Scientist: The target is the DNA repair protein RecO from Saganbacteria.

Target sequence: MALYKTKGIVLKTRPFEETAKIVTFFTKDFGKINAIAKGAKRPNSKFGGRLEPLTLLDLSVAKGRNLDILSQSETIQNYQEVRNSHDKLMLAFYFVKIILKASDEYQPNPNLFKLLFYSLEKLRLSENIGGLDTYFEVNFLRVEGLFRPQVQPDILIGEHLGEDIRLWKR

Starting minibinder: MDKEIEELLESVENEKLKKMFKEMVKLVEENKDNPKKALKILDKYVDYAFDNIDDDESFDKFRKIMQILEKIIKEEMEQ

Predicted starting complex, target first:
Amino acid sequence: MALYKTKGIVLKTRPFEETAKIVTFFTKDFGKINAIAKGAKRPNSKFGGRLEPLTLLDLSVAKGRNLDILSQSETIQNYQEVRNSHDKLMLAFYFVKIILKASDEYQPNPNLFKLLFYSLEKLRLSENIGGLDTYFEVNFLRVEGLFRPQVQPDILIGEHLGEDIRLWKR
Amino acid sequence: MDKEIEELLESVENEKLKKMFKEMVKLVEENKDNPKKALKILDKYVDYAFDNIDDDESFDKFRKIMQILEKIIKEEMEQ
Repeated sequence: MALYKTKGIVLKTRPFEETAKIVTFFTKDFGKINAIAKGAKRPNSKFGGRLEPLTLLDLSVAKGRNLDILSQSETIQNYQEVRNSHDKLMLAFYFVKIILKASDEYQPNPNLFKLLFYSLEKLRLSENIGGLDTYFEVNFLRVEGLFRPQVQPDILIGEHLGEDIRLWKR
Repeated sequence: MDKEIEELLESVENEKLKKMFKEMVKLVEENKDNPKKALKILDKYVDYAFDNIDDDESFDKFRKIMQILEKIIKEEMEQ
């Protein structure tokens, strides 16, 4: 079974069977992927509690026939500063939700990965997060080739996704 | 200067990026007594990195340098 390695940010997780999780990563080299983390819910799991949304990891993944299997992970950044601030966490969730809805599975988009990573870094470092929603929105539209200067960025993204995303910022 | 930062900087092969990383480190260290300003400096260099770093090795080195600099700034804030 072939292994591939990449950096990935956890976008979401859900329980799977008795002891596993299905983890959705946005990855640097392979786009959005889903992988089974076997035994992730066990107390002695080799993954520990490190597979939470908003965690940056080095990943080793085994390519599966139907669903990939997470082989190894090493935490790079857990974004504790973001988690400790309600406003920062809400904005990080907003970025993640846009990526979740905008990304196709297994479609590499390294510039979008870089945008998410650097936007989370700006969020982590900022004392005042005003304008960071617009920073992400404008650069998302540029990366995706959708930017138009005469239209509000959140409206353009909403048209692209088919949803009113302004409600996601609350 | 932090030894790990020195090793990371010396290992950067792209001379333009090495110069940029060194400038970032210098400016942050000169301003570590003013954490608000030091964080604004890091924020500006995140913008530069987004536009200019295209290879995995430089990306990883930038990320590691950023983490160390932020730790230094936080330690100064706690004093």

Colleague: All structures and binding effects here are computed predictions, not experimental findings.

Scientist: In the first round, how does D43->H rate as a change to the binder?

Colleague: Harmful, the prediction says. D43, on the binder's third helix, forms a salt bridge with target K122. Histidine lacks that negative charge, which may explain the loss, but the variant cannot be placed reliably on the target. The starting design stays the parent sequence.

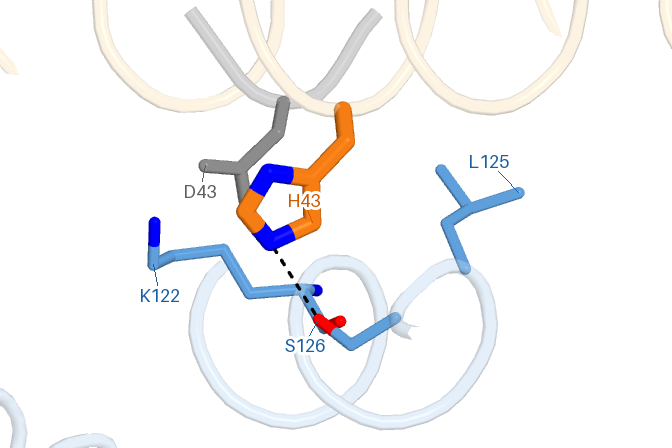
D43->H near target K122, L125 and S126, with the old side chain gray, the new one orange and target residues blue. In every panel, a dashed line is a polar contact in that particular model; the text follows the consensus of the predictions, so the two can differ.

Scientist: Is R63->I likely to make the binder stickier?

Colleague: Yes, much stickier in the model. On the binder's fourth helix, R63 lies against target I76 and F117 but brings its positive charge close to target K7. Isoleucine keeps the F117 contact and rests against K7, probably relieving repulsion. This becomes the parent sequence.

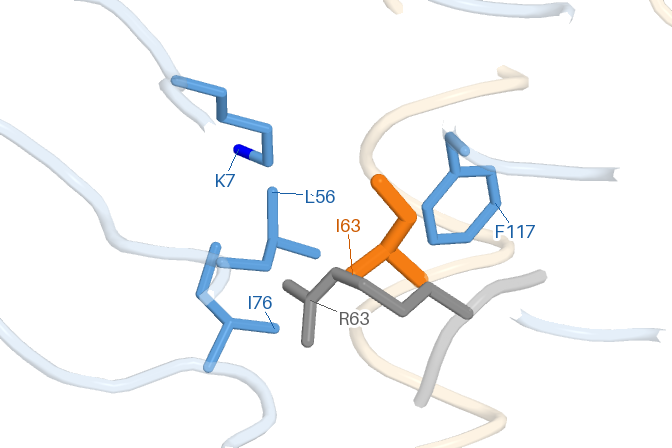
R63->I with target K7, I76 and F117.

Scientist: Briefly, what does F59->I do to binding?

Colleague: It is predicted to impair it severely. The ring of F59, also on helix four, reaches target K28, F113, K114, F117 and Y118. Isoleucine retains only K28, and seems too small to fill this largely aromatic site. F59 stays.

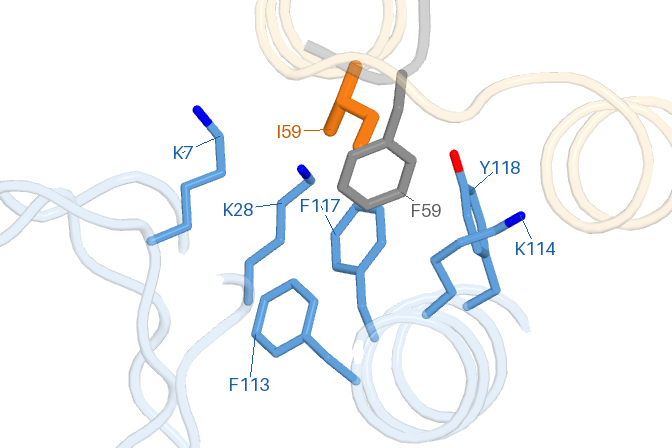
F59->I with target K28, F113, K114, F117 and Y118.

Scientist: How does V46->F affect affinity?

Colleague: Computed affinity falls sharply. V46, on helix three, sits against target E121 and K122. Phenylalanine adds target Y118 and L125, but binder D43 loses L125 and binder D56 loses its salt bridge to target K114. The bulk may shift the helices out of their fit, so valine remains.

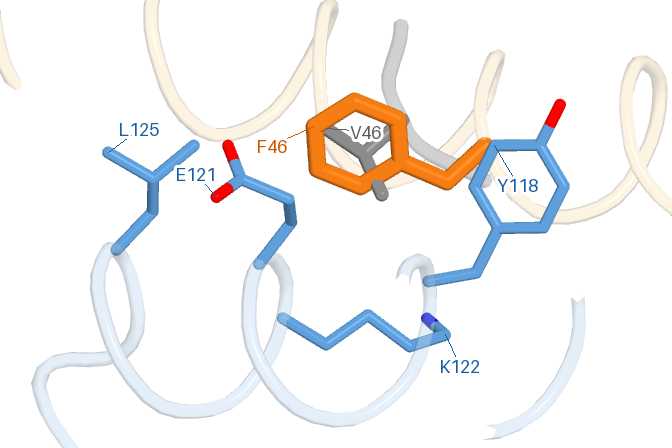
V46->F with target Y118, E121, K122 and L125.

Scientist: Will a variant with both A49->G and E70->K bind worse?

Colleague: Yes, far worse by prediction, with no dependable bound structure. In the parent sequence, A49 on helix three touches target Y118, and E70 on helix four pairs with target R124. Glycine removes a methyl group and tends to loosen helices, while lysine could repel R124. Either might be responsible, and neither is kept.

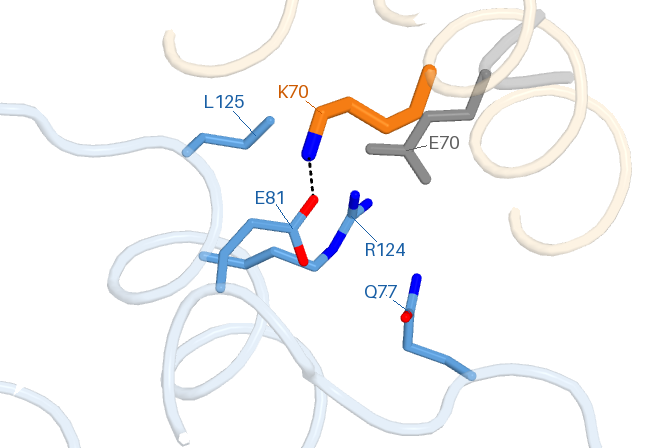
E70->K with target Q77, E81, R124 and L125.

Scientist: Does E70->Q alone gain or lose affinity?

Colleague: It gains predicted affinity. Glutamine gives up the salt bridge to target R124 but still lies against it, and forms hydrogen bonds with target Q77 and E81. A neutral amide plausibly suits a spot with both charges nearby. Q70 joins I63 in the parent sequence.

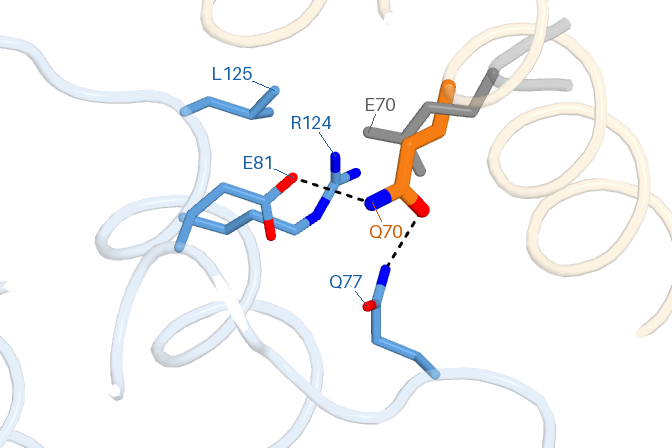
E70->Q with target Q77, E81, R124 and L125.

Scientist: How would you rate F59->N?

Colleague: Very harmful, according to the model, which cannot settle on a binding arrangement. A small polar side chain is presumably a poor replacement for a ring nestled among target F113, F117 and Y118. The substitution is dropped.

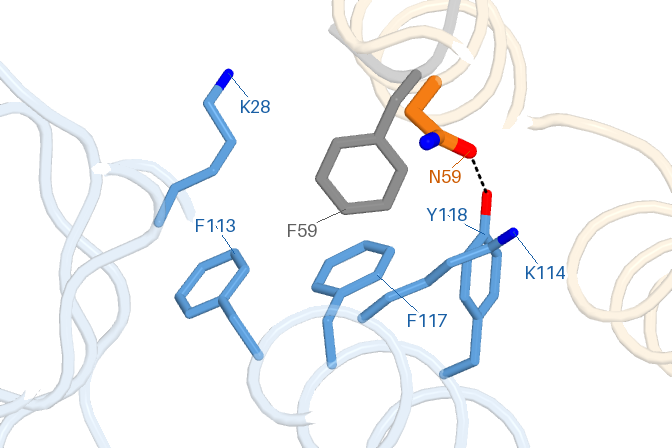
F59->N with target F113, F117 and Y118.

Scientist: Do L39->F and L42->Y together make the binder stickier?

Colleague: No, it is expected to be far less sticky. Both sit on helix three, where L42 contacts target L125 and L39 only grazes it. Both new rings contact L125, while binder Q70 loses touch with target R124. Crowding is possible, but the contacts give no clear cause and the two effects cannot be separated. Both leucines stay.

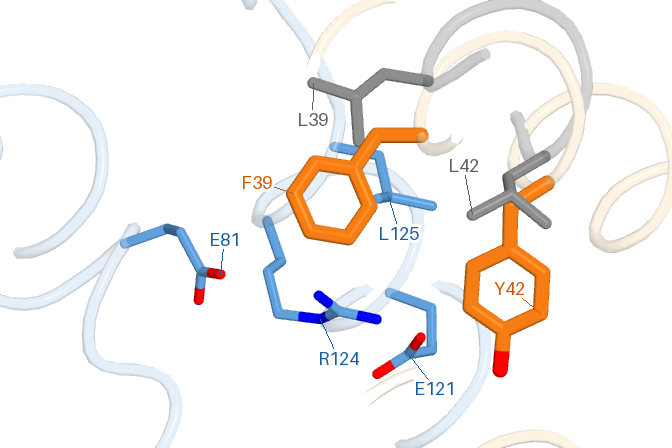
L39->F and L42->Y with target E121, R124 and L125.

Scientist: And F62->M, in brief?

Colleague: It greatly impairs modelled binding. F62, on helix four, lies against target F117 and Y118, whereas methionine only brushes Y118. A flexible chain apparently cannot supply the broad face these rings favor. F62 is retained.

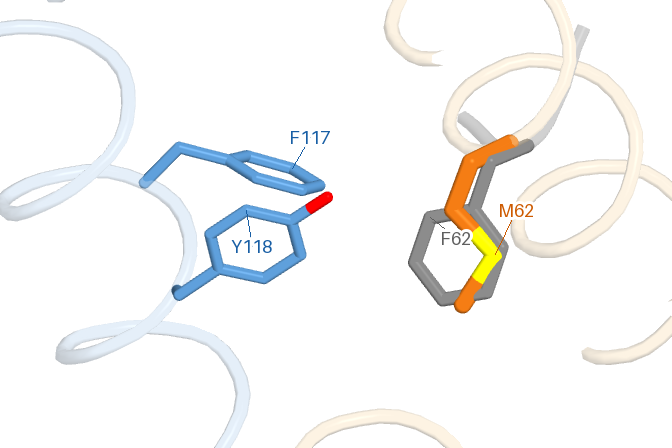
F62->M with target F117 and Y118.

Scientist: What is the effect of D60->W on affinity?

Colleague: A large predicted decrease. D60, on helix four, forms salt bridges with target K7 and K28. Tryptophan removes the charge and adds bulk between the lysines. Either could matter, though the variant's placement is too uncertain to tell. The aspartate stays.

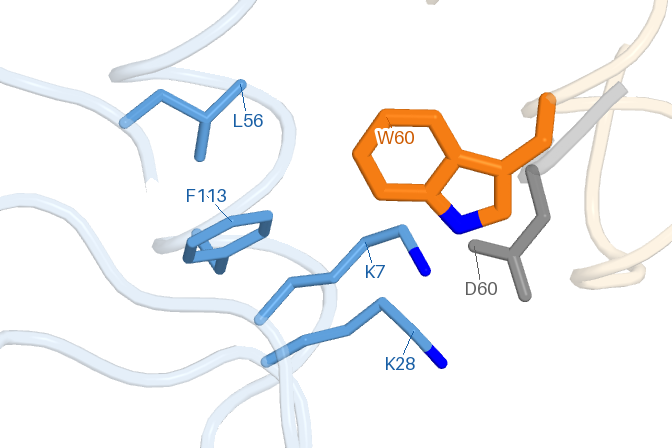
D60->W with target K7, K28 and F113.

Scientist: Is the Q67->F variant going to bind worse?

Colleague: Yes, much worse in the prediction. Q67, on helix four, lies against target I76 and hydrogen-bonds to its backbone. Phenylalanine touches target I76, Q77, F117 and E121 but cannot make that bond. Binder F62 also loses F117, and binder Q70 its bond to Q77. The wider contact seems not to repay these losses, so Q67 remains.

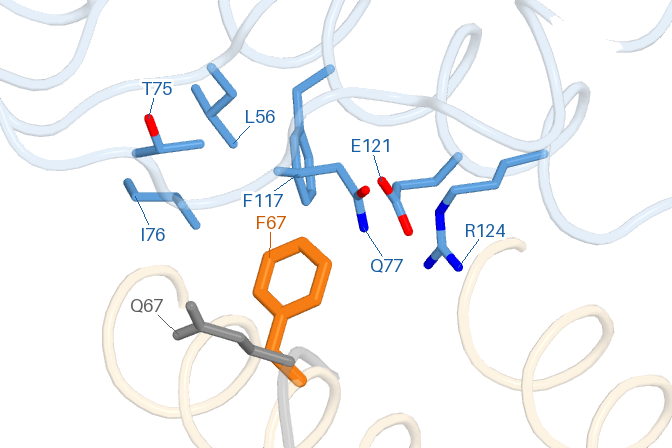
Q67->F with target I76, Q77, F117 and E121.

Scientist: Tell me whether M66->R gains or loses affinity.

Colleague: It loses a great deal of computed affinity, and no trustworthy complex emerges. M66, on helix four, only skims target E121, R124 and L125. Arginine could pair with E121, but might also be repelled by R124. The parent sequence is unchanged.

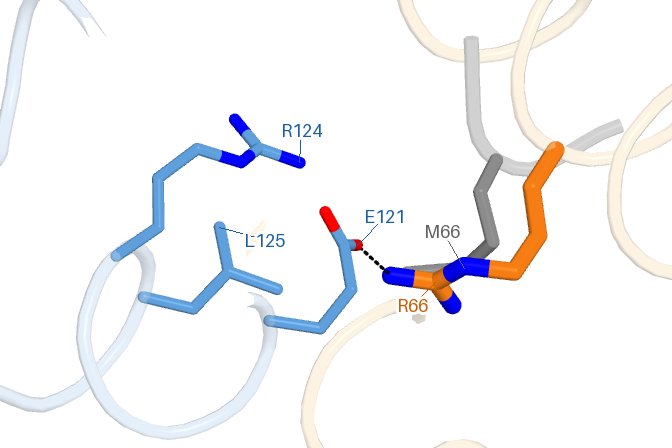
M66->R with target E121, R124 and L125.

Scientist: How does F59->I rate now that the parent sequence carries Q70?

Colleague: Again very harmful, as modelled. Isoleucine reaches target K7, K28 and F117 but misses F113, K114 and Y118, and the binder's D56 and D60 lose their salt bridges to K114 and K28. The ring may help seat its neighbors too, and it stays.

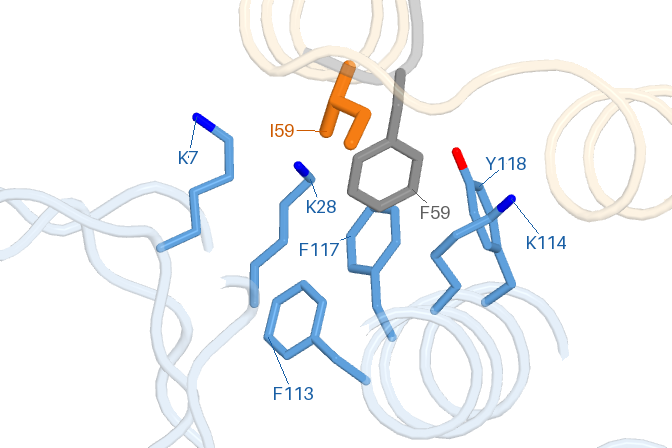
F59->I with target K7, K28, F113, K114, F117 and Y118.

Scientist: Would M66->E make the binder stickier?

Colleague: No, far less sticky by prediction. Where methionine makes only light contact, glutamate gains a salt bridge with target R124 but sits near the like-charged target E121. Binder Q67 also loses its bond to the backbone of target I76. Taken with the arginine result, this suggests the spot tolerates neither charge well. M66 is kept.

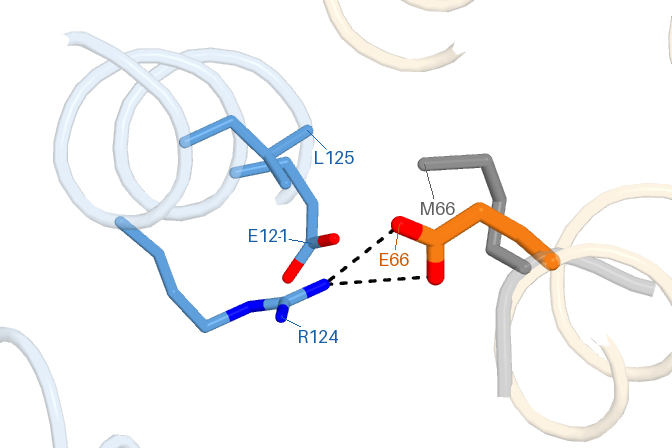
M66->E with target E121, R124 and L125.

Scientist: Briefly, K36->L and binding?

Colleague: Essentially no predicted effect. K36, on helix three, forms a salt bridge with E127 in a target loop, and leucine hardly reaches that residue. The pair may be exposed enough to water to contribute little. The parent sequence keeps K36.

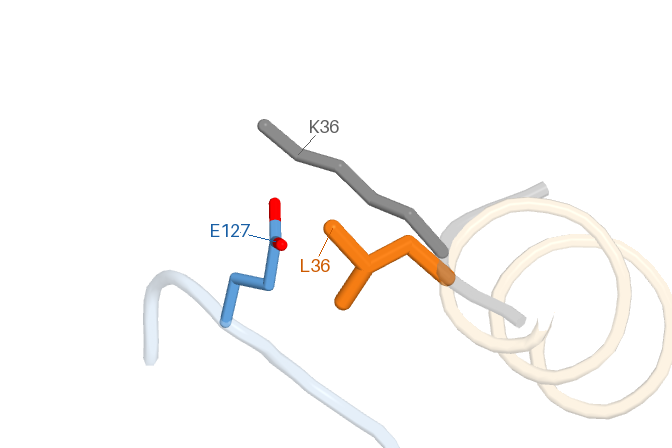
K36->L with target E127.

Scientist: How do E10->D and F50->Y together affect affinity?

Colleague: Predicted affinity increases. Position 10, on the binder's first helix, makes no lasting target contact with either residue. On helix three, Y50 touches target L115, Y118 and N139, just as F50 does. The contacts do not explain the gain, and neither substitution can be credited alone. Both enter the parent sequence.

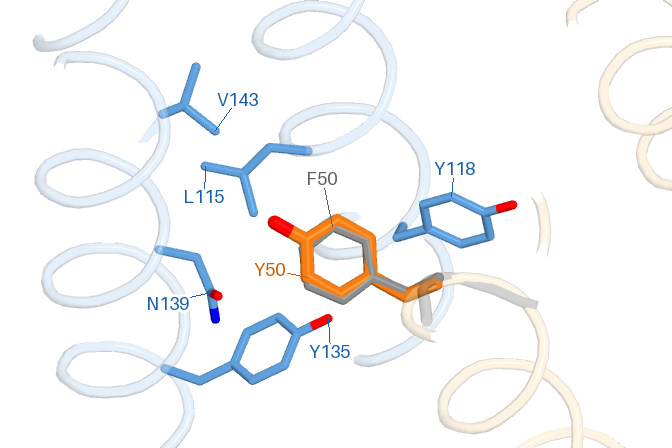
F50->Y with target L115, Y118 and N139.

Scientist: Will D43->N with Q70->E bind worse?

Colleague: Yes, it is expected to. N43 keeps its contact with target L125 but trades the salt bridge to target K122 for a hydrogen bond to target S126. E70 regains the salt bridge to target R124, but loses the hydrogen bonds to target Q77 and E81 and sits near the negative E81 and E121. Earlier rounds suggest both substitutions could contribute, though this one cannot separate them. Neither is kept.

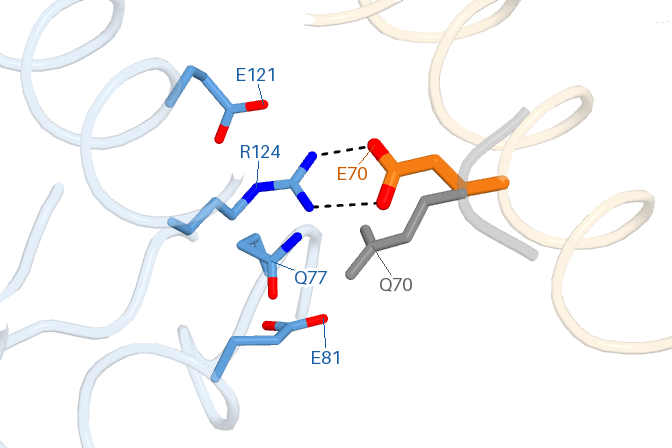
Q70->E with target Q77, E81, E121 and R124.

Scientist: Which design is best overall?

Colleague: The one carrying E10->D, F50->Y, R63->I and E70->Q. It is predicted to bind far better than the starting design, with a confidently modelled interface.

Final sequence: MDKEIEELLDSVENEKLKKMFKEMVKLVEENKDNPKKALKILDKYVDYAYDNIDDDESFDKFIKIMQILQKIIKEEMEQ

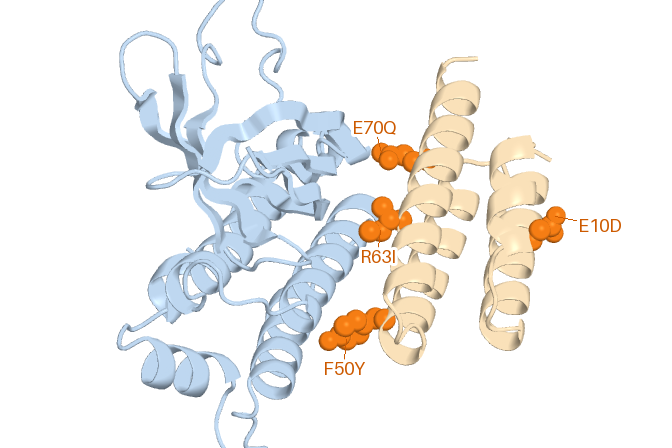
The final complex, with the target pale blue, the binder pale orange and side chains that differ from the start as orange spheres.

Scientist: So what does this target want from a binder?

Colleague: The predictions favor an aromatic core on helices three and four, with binder F59, F62 and Y50 gathered around the target helix bearing F117 and Y118. Beside it, they favor hydrophobic side chains of modest size: I63 by target K7 and F117, V46 by target K122 and, less certainly, L42 by target L125.

Around that core, they favor acidic residues facing target lysines, namely D43 toward K122 and D60 toward K7 and K28. Neutral amides suit positions 67 and 70, bonding to the target's I76 backbone and to its Q77 and E81, while K36 appears dispensable.

They argue against losing the rings at 59 or 62, adding rings at 46, 60 or 67, putting a positive charge at 63, or placing either charge at 66. Here, an extra contact or salt bridge is no guarantee of better predicted binding.